Side-chain replacements in a minibinder against a DUF433 domain-containing protein

The target, a bacterial DUF433 domain-containing protein, is represented by this sequence: MTLASNEQTAIIRTERGLTIAGTRITLYDVMDYVTAQYSPKFIQGLFDLTEEQINAALAYIEAHRADVEAEYQQVLKEAEELRQYYEEQNRERVARIAAKPPKPGTEAIRAKLEAEKAKLASRAGIF

The starting binder has 65 residues: PPYPDRVRVRDPDGELLATFARNGGRLGVGYYDDDLVYRAYEVSKTIDQLIEILKEFPNVEIELQ

In silico complex, binder last:
Amino acid sequence: MTLASNEQTAIIRTERGLTIAGTRITLYDVMDYVTAQYSPKFIQGLFDLTEEQINAALAYIEAHRADVEAEYQQVLKEAEELRQYYEEQNRERVARIAAKPPKPGTEAIRAKLEAEKAKLASRAGIF
Amino acid sequence: PPYPDRVRVRDPDGELLATFARNGGRLGVGYYDDDLVYRAYEVSKTIDQLIEILKEFPNVEIELQ
């Protein structure tokens, strides 16, 4: 089947897992948006993929759904374990960082980041 | 590469301020020891968005991988 051969060439296994050939984008990166029900065109634009690349990724996922899903769940589990480890460290690290004096010349970017954080908190507060 | 999967941030003395990595299409964090870099992480959804913010920082060096 020439289609299966093309899909296999377009999707390769690297040290990071199933990967879109010629990119650093994994199928697990794509699965984040597939499972959240984003459209193919949205995902294509997000990762700046060609139409051929996104079509090959989605076709591979559907043809190998069980295996891709299992690998994706393992990636999520490992990421959650790492996030929990860093979340525990964050409280102590944030306190140490907050005790350091601000570096000179950072006033403008600090103001920009505080404004952006306030915008995000405002949207989250609308729940 | 067009979409780096890891970012290291250093001060001018070469001291590591942070590392961040792509994690499932989203931004993961590995290490940070700088308040301003942490604030940039807080407002970023993707590693690409974080990189663009970090380019506005004075006195940092950005290593893309």

The site is largely helical. It includes the target stretch from Y72 to A98, a further helix from I109 to L120, and a patch around R24, I25 and F47, with charged and nonpolar side chains interspersed. No affinity measurements support what follows; structures and outcomes alike are computed predictions. Each trial makes one or more replacements in the template, the best design so far, and is compared with it.

Carrying D11F+I53P, the binder is predicted to be impaired in binding relative to the template, and cannot be placed reliably on the target. Binder D11 has no stable contact to lose, whereas I53, in the second helix, rests against target L113. Proline probably disturbs that helix, although the two replacements are not tested apart.

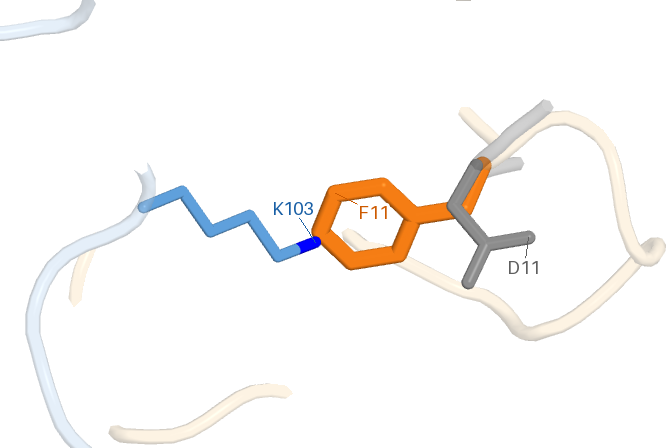
D11F near target K103, overlaid on the template pose, with the old side chain gray, the new one orange and target residues blue. Only one of the repeated predictions is pictured each time, with dashes for its possible hydrogen bonds; a bond that most other predictions lack is treated as absent in the text.

The binder with V29R+D34H is expected to underperform the template. Binder V29 only grazes target Y86, while D34 forms a salt bridge with target K103. The variant's placement is uncertain, but adding positive charge and removing negative charge may suit this basic surface poorly.

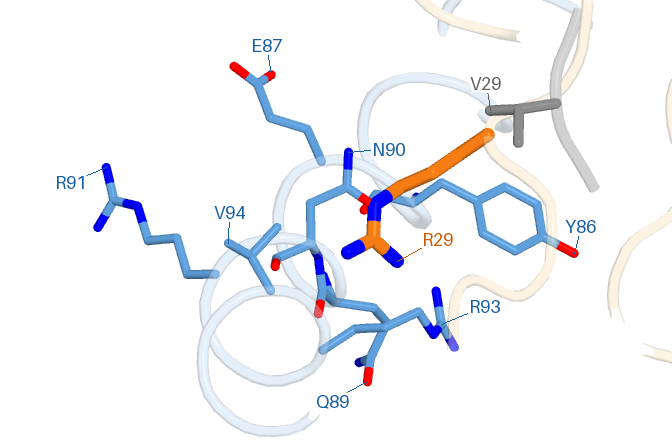
V29R overlaid on the template pose, near target Y86, N90 and R93.

Applied to this binder, D5Y+N59I is predicted to be detrimental to binding. Binder D5 lies against target R24 and pairs with its charge, while N59 has no lasting contact. No dependable arrangement emerges, and the inability of tyrosine to keep the salt bridge is a plausible cause.

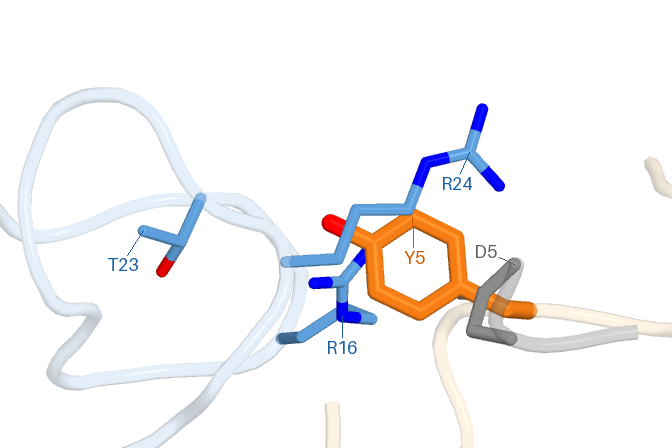
D5Y overlaid on the template pose, beside target R16, T23 and R24.

With P1M+V43S in place, the target is predicted to be engaged worse than by the template. Binder P1 touches target R24, and V43, in the first helix, sits against target E116, K117 and L120. Serine offers less nonpolar surface there, but the variant's position is unresolved and either replacement could be responsible.

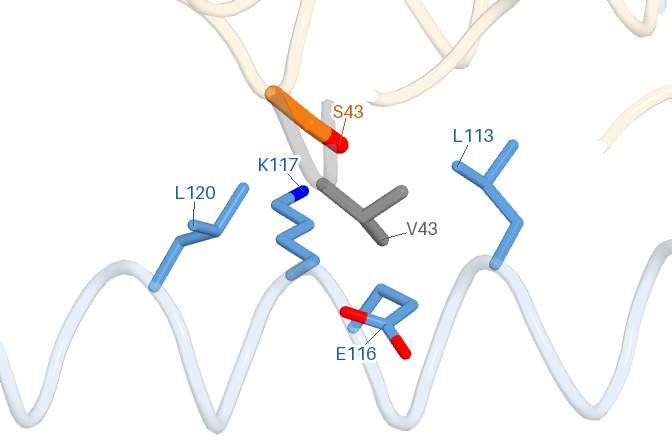
V43S among target L113, E116, K117 and L120.

As a variant of the template, Y32I+D33W is a stronger predicted binder, and it becomes the new template. Binder Y32 contacts target N90, R93 and I97; I32 gives up I97 but keeps the backbone hydrogen bond to R93 and adds one to N90. Binder position 33 trades a salt bridge with target K100 for tryptophan lying against R93, a common pairing of aromatic ring and arginine. Nearby, the backbone of binder G30 now bonds to target N90, and binder Y31 meets target Y86. The pair appears to seat this segment more closely along the helix.

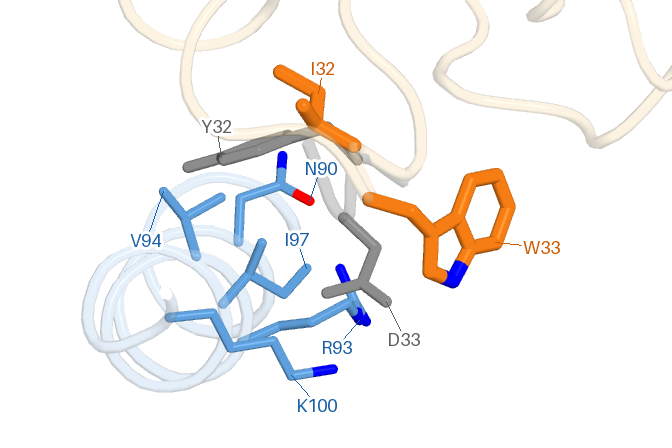
Y32I+D33W beside target N90, R93, I97 and K100.

Here Y38K is examined. Predicted binding is greatly diminished by it, and the complex is no longer well defined. Binder Y38 projects from the first helix onto target N90 and V94. Lysine probably fails to cover that surface as the ring does, and it brings positive charge toward an arginine-rich helix.

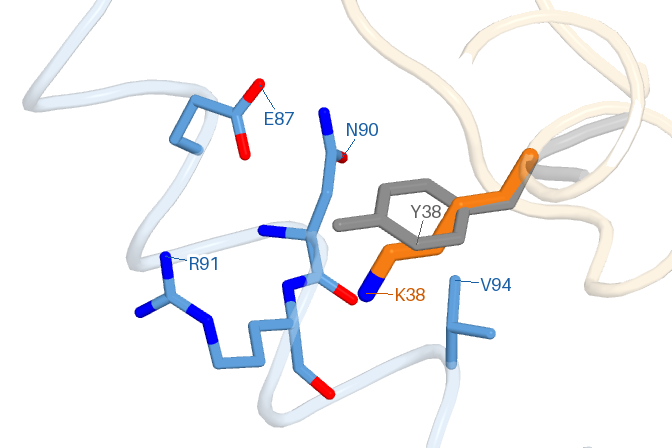
Y38K overlaid on the template pose, near target N90, R91 and V94.

Carrying I32L, the binder is severely impaired in modelled binding relative to the template. Binder I32 lies against target N90, with backbone hydrogen bonds to N90 and R93; leucine yields no trustworthy placement. The two are equal in size, so shape is the likely issue, and branching next to the backbone may help position this loop.

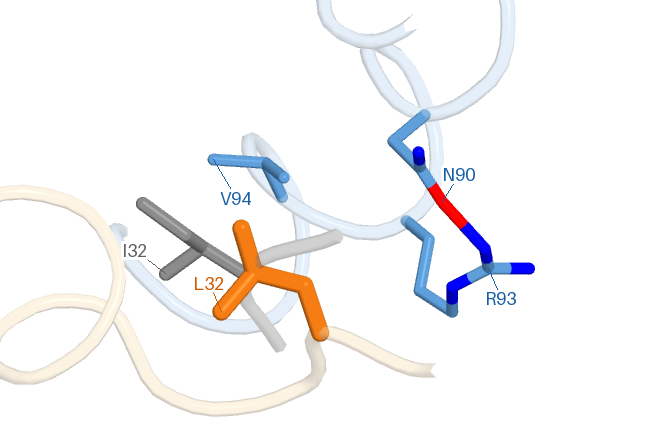
I32L beside target N90, R93 and V94.

The binder with N23F is predicted to outbind the template by a wide margin, and is carried forward. Binder N23, in the second strand, only skims target D29, D32 and A79. Phenylalanine settles against target A79, L82, R83 and Y86, so the gain in this template probably comes from covering a largely nonpolar helical face that asparagine scarcely reaches.

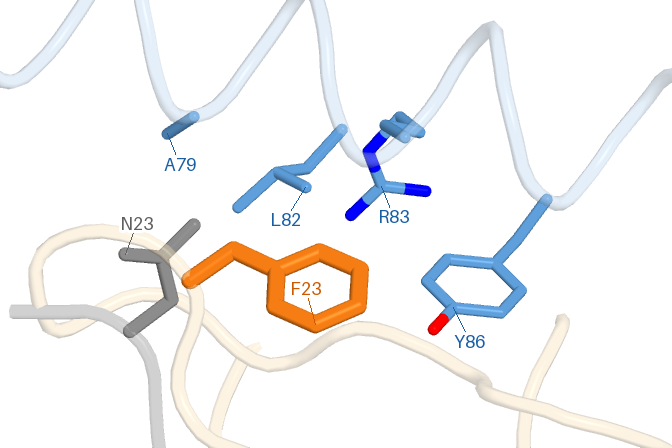
N23F against target A79, L82, R83 and Y86, with the old binder overlaid on the new pose.

Applied to this template, Y3W+W33Y is predicted to weaken binding. Binder Y3 nestles against target I25 and F47 and forms hydrogen bonds with R24 and the F47 backbone. W3 loses these contacts and merely brushes target Y86, while binder D5 loses a salt bridge to target R16. Binder Y33 still meets target R93, making position 3 the likelier source of the loss.

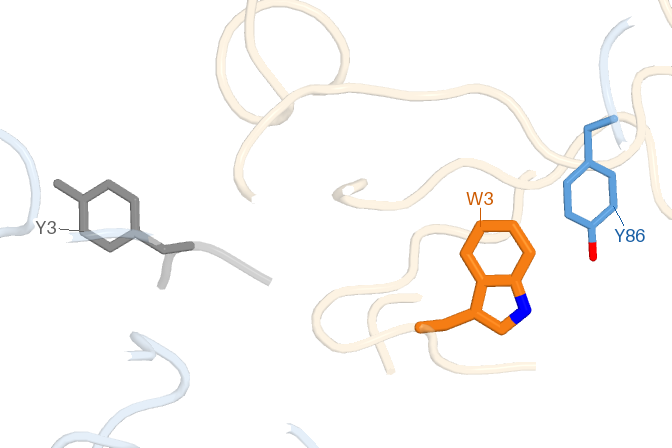
Y3W near target Y86, with the old binder overlaid on the new pose.

With Y3V+Y31H in place, modelled engagement of the target is poorer than with the template. Binder V3 reaches target L46 but lacks the tyrosine's contacts with R24, I25 and F47. Binder H31 leaves target Y86 and only grazes N90. Both positions surrender aromatic packing, and either may contribute.

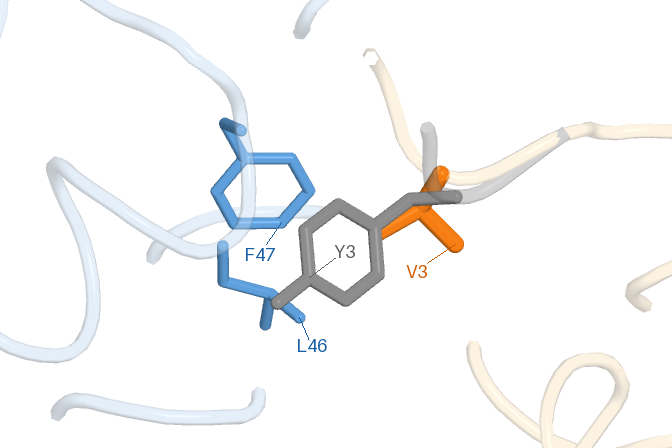
Y3V near target L46 and F47, with the old binder overlaid on the new pose.

As a variant of the template, I32W+A40V is expected to be a far weaker binder, with no reliable position on the target. Binder A40 has only glancing contact with target L113, whereas I32 holds the loop against target N90 and R93. The earlier leucine result casts suspicion on position 32, though valine, a poorer helix former than alanine, may add to the cost.

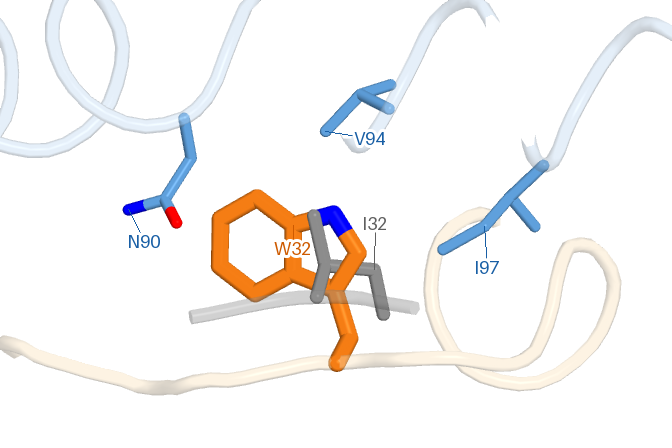
I32W beside target N90, V94 and I97.

Here G28I+F57L is examined. Computed binding is enhanced, and the pair enters the template. Binder G28 has no steady contact, but isoleucine extends from the third strand to target A79 and L82. Binder L57 retains target I109 and releases L113. Meanwhile, binder F23 shifts from target R83 and Y86 toward E78, and binder R22 and G25 gain hydrogen bonds to target R24 and D29, respectively. Added nonpolar contact at position 28 is a plausible explanation, but it is not isolated.

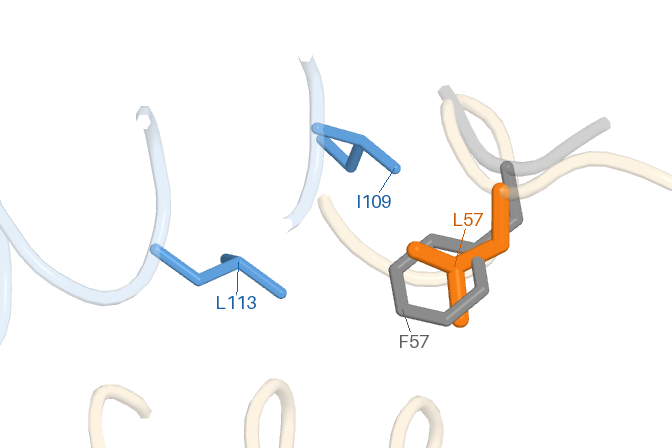
F57L beside target I109 and L113.

Carrying F23R+Y31L, the binder is essentially unchanged in predicted binding, so the template stays. Binder F23 covers target E78, A79 and L82, whereas R23 just brushes V75 and A79; binder L31 keeps the contact with target Y86. The contacts do not explain this tolerance, although binder I28 may now cover enough of the same patch.

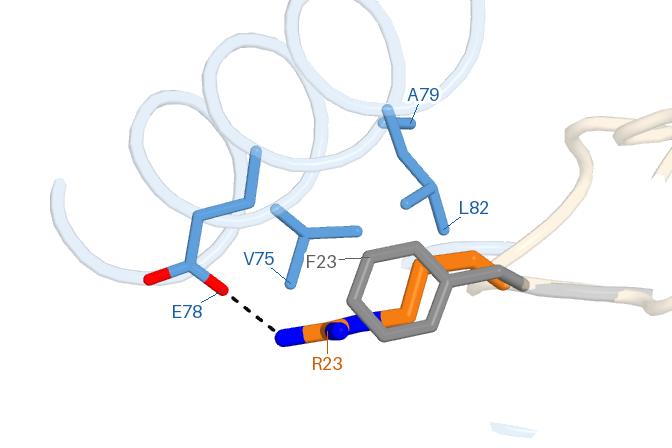
F23R near target V75, E78, A79 and L82.

The binder with D34I roughly matches the template in the prediction and is not retained. In this template, binder D34 makes only marginal contact with target I97 and K103, and isoleucine merely skims I97. There seems to be little to lose or gain.

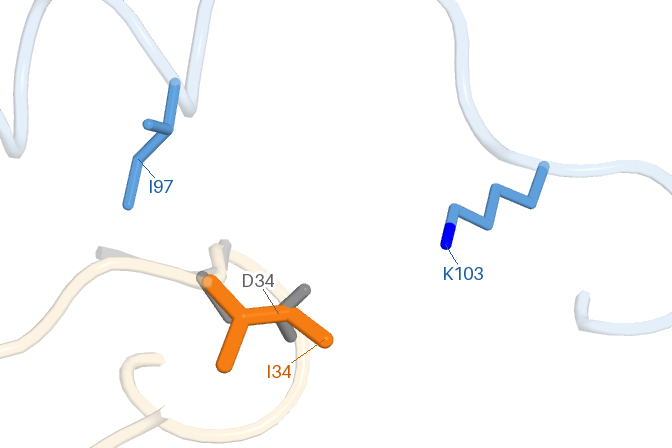
D34I near target I97 and K103.

Applied to this binder, A40L is predicted to be about neutral, leaving the template as it is. Leucine turns a glancing contact with target L113 into close packing. However, binder E56 loses its salt bridge to target K112, and binder L57 and R26 part from target I109 and A79, respectively. These changes may cancel.

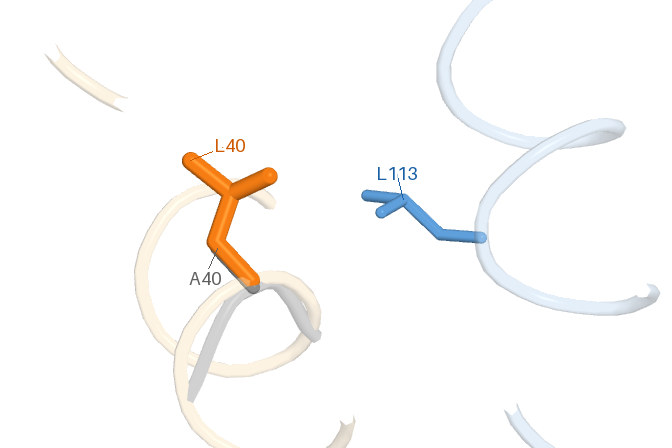
A40L beside target L113.

With D35Q+V43A in place, the target is expected to be engaged about as well as by the template, which is kept. Binder Q35 stays against target I97, exchanges the R110 salt bridge for a hydrogen bond, and bonds to the backbone of I97 and K100. Binder A43 retains target E116 and K117 but loses L120, which binder K45 now touches, perhaps in compensation.

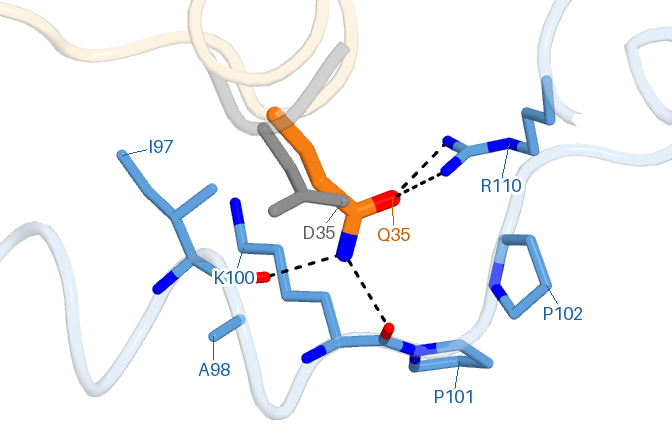
D35Q among target I97, K100 and R110.

As a variant of the template, E15D+V29I is modelled as a similarly effective binder and is not adopted. Neither acid at binder position 15 contacts the target steadily, and I29, like valine, only grazes target Y86 and N90. Both conservative replacements appear to leave the interface alone.

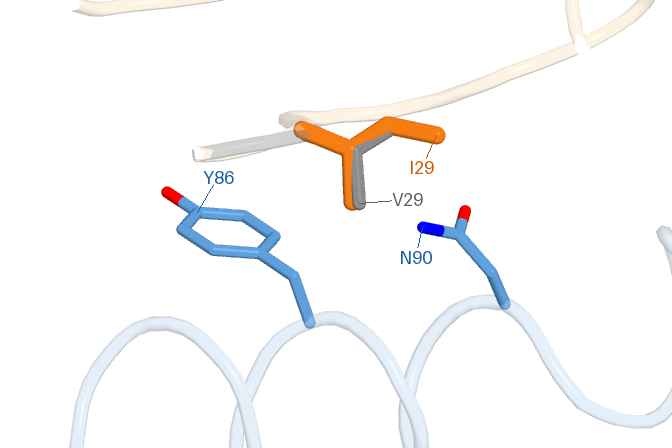
V29I near target Y86 and N90.

The best design overall carries N23F+G28I+Y32I+D33W+F57L. It is predicted to bind far better than the start, with a confidently modelled interface, and has this sequence: PPYPDRVRVRDPDGELLATFARFGGRLIVGYIWDDLVYRAYEVSKTIDQLIEILKELPNVEIELQ

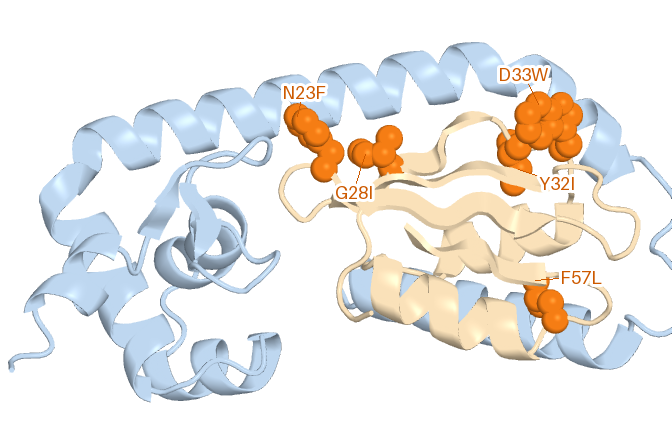
The whole final complex, with the target pale blue, the binder pale orange and side chains that differ from the start as orange spheres.

The predictions favor nonpolar cover for target A79 and L82, supplied by binder F23 and I28; with I28 present, the ring at 23 appears dispensable. Farther along that helix, they favor isoleucine at binder position 32, its backbone bonded to target N90 and R93, an aromatic residue at 33 against target R93, and tyrosine at 38 against target V94. Tyrosine or leucine at binder position 31 can meet target Y86.

At one end of the site, paired replacements suggest keeping binder Y3 against target I25 and F47, and an acid at binder position 5 beside target R16 and R24. At the other, the favored design sets nonpolar binder L36, V43 and L57 along the target helix from I109 to L120, supported by salt bridges, with some tolerance at binder positions 35, 40 and 43. The predictions most clearly disfavor leucine at binder position 32 and lysine at 38. On weaker evidence from paired replacements, they also argue against tryptophan at 32, tryptophan or valine at 3, serine at 43 and proline at 53.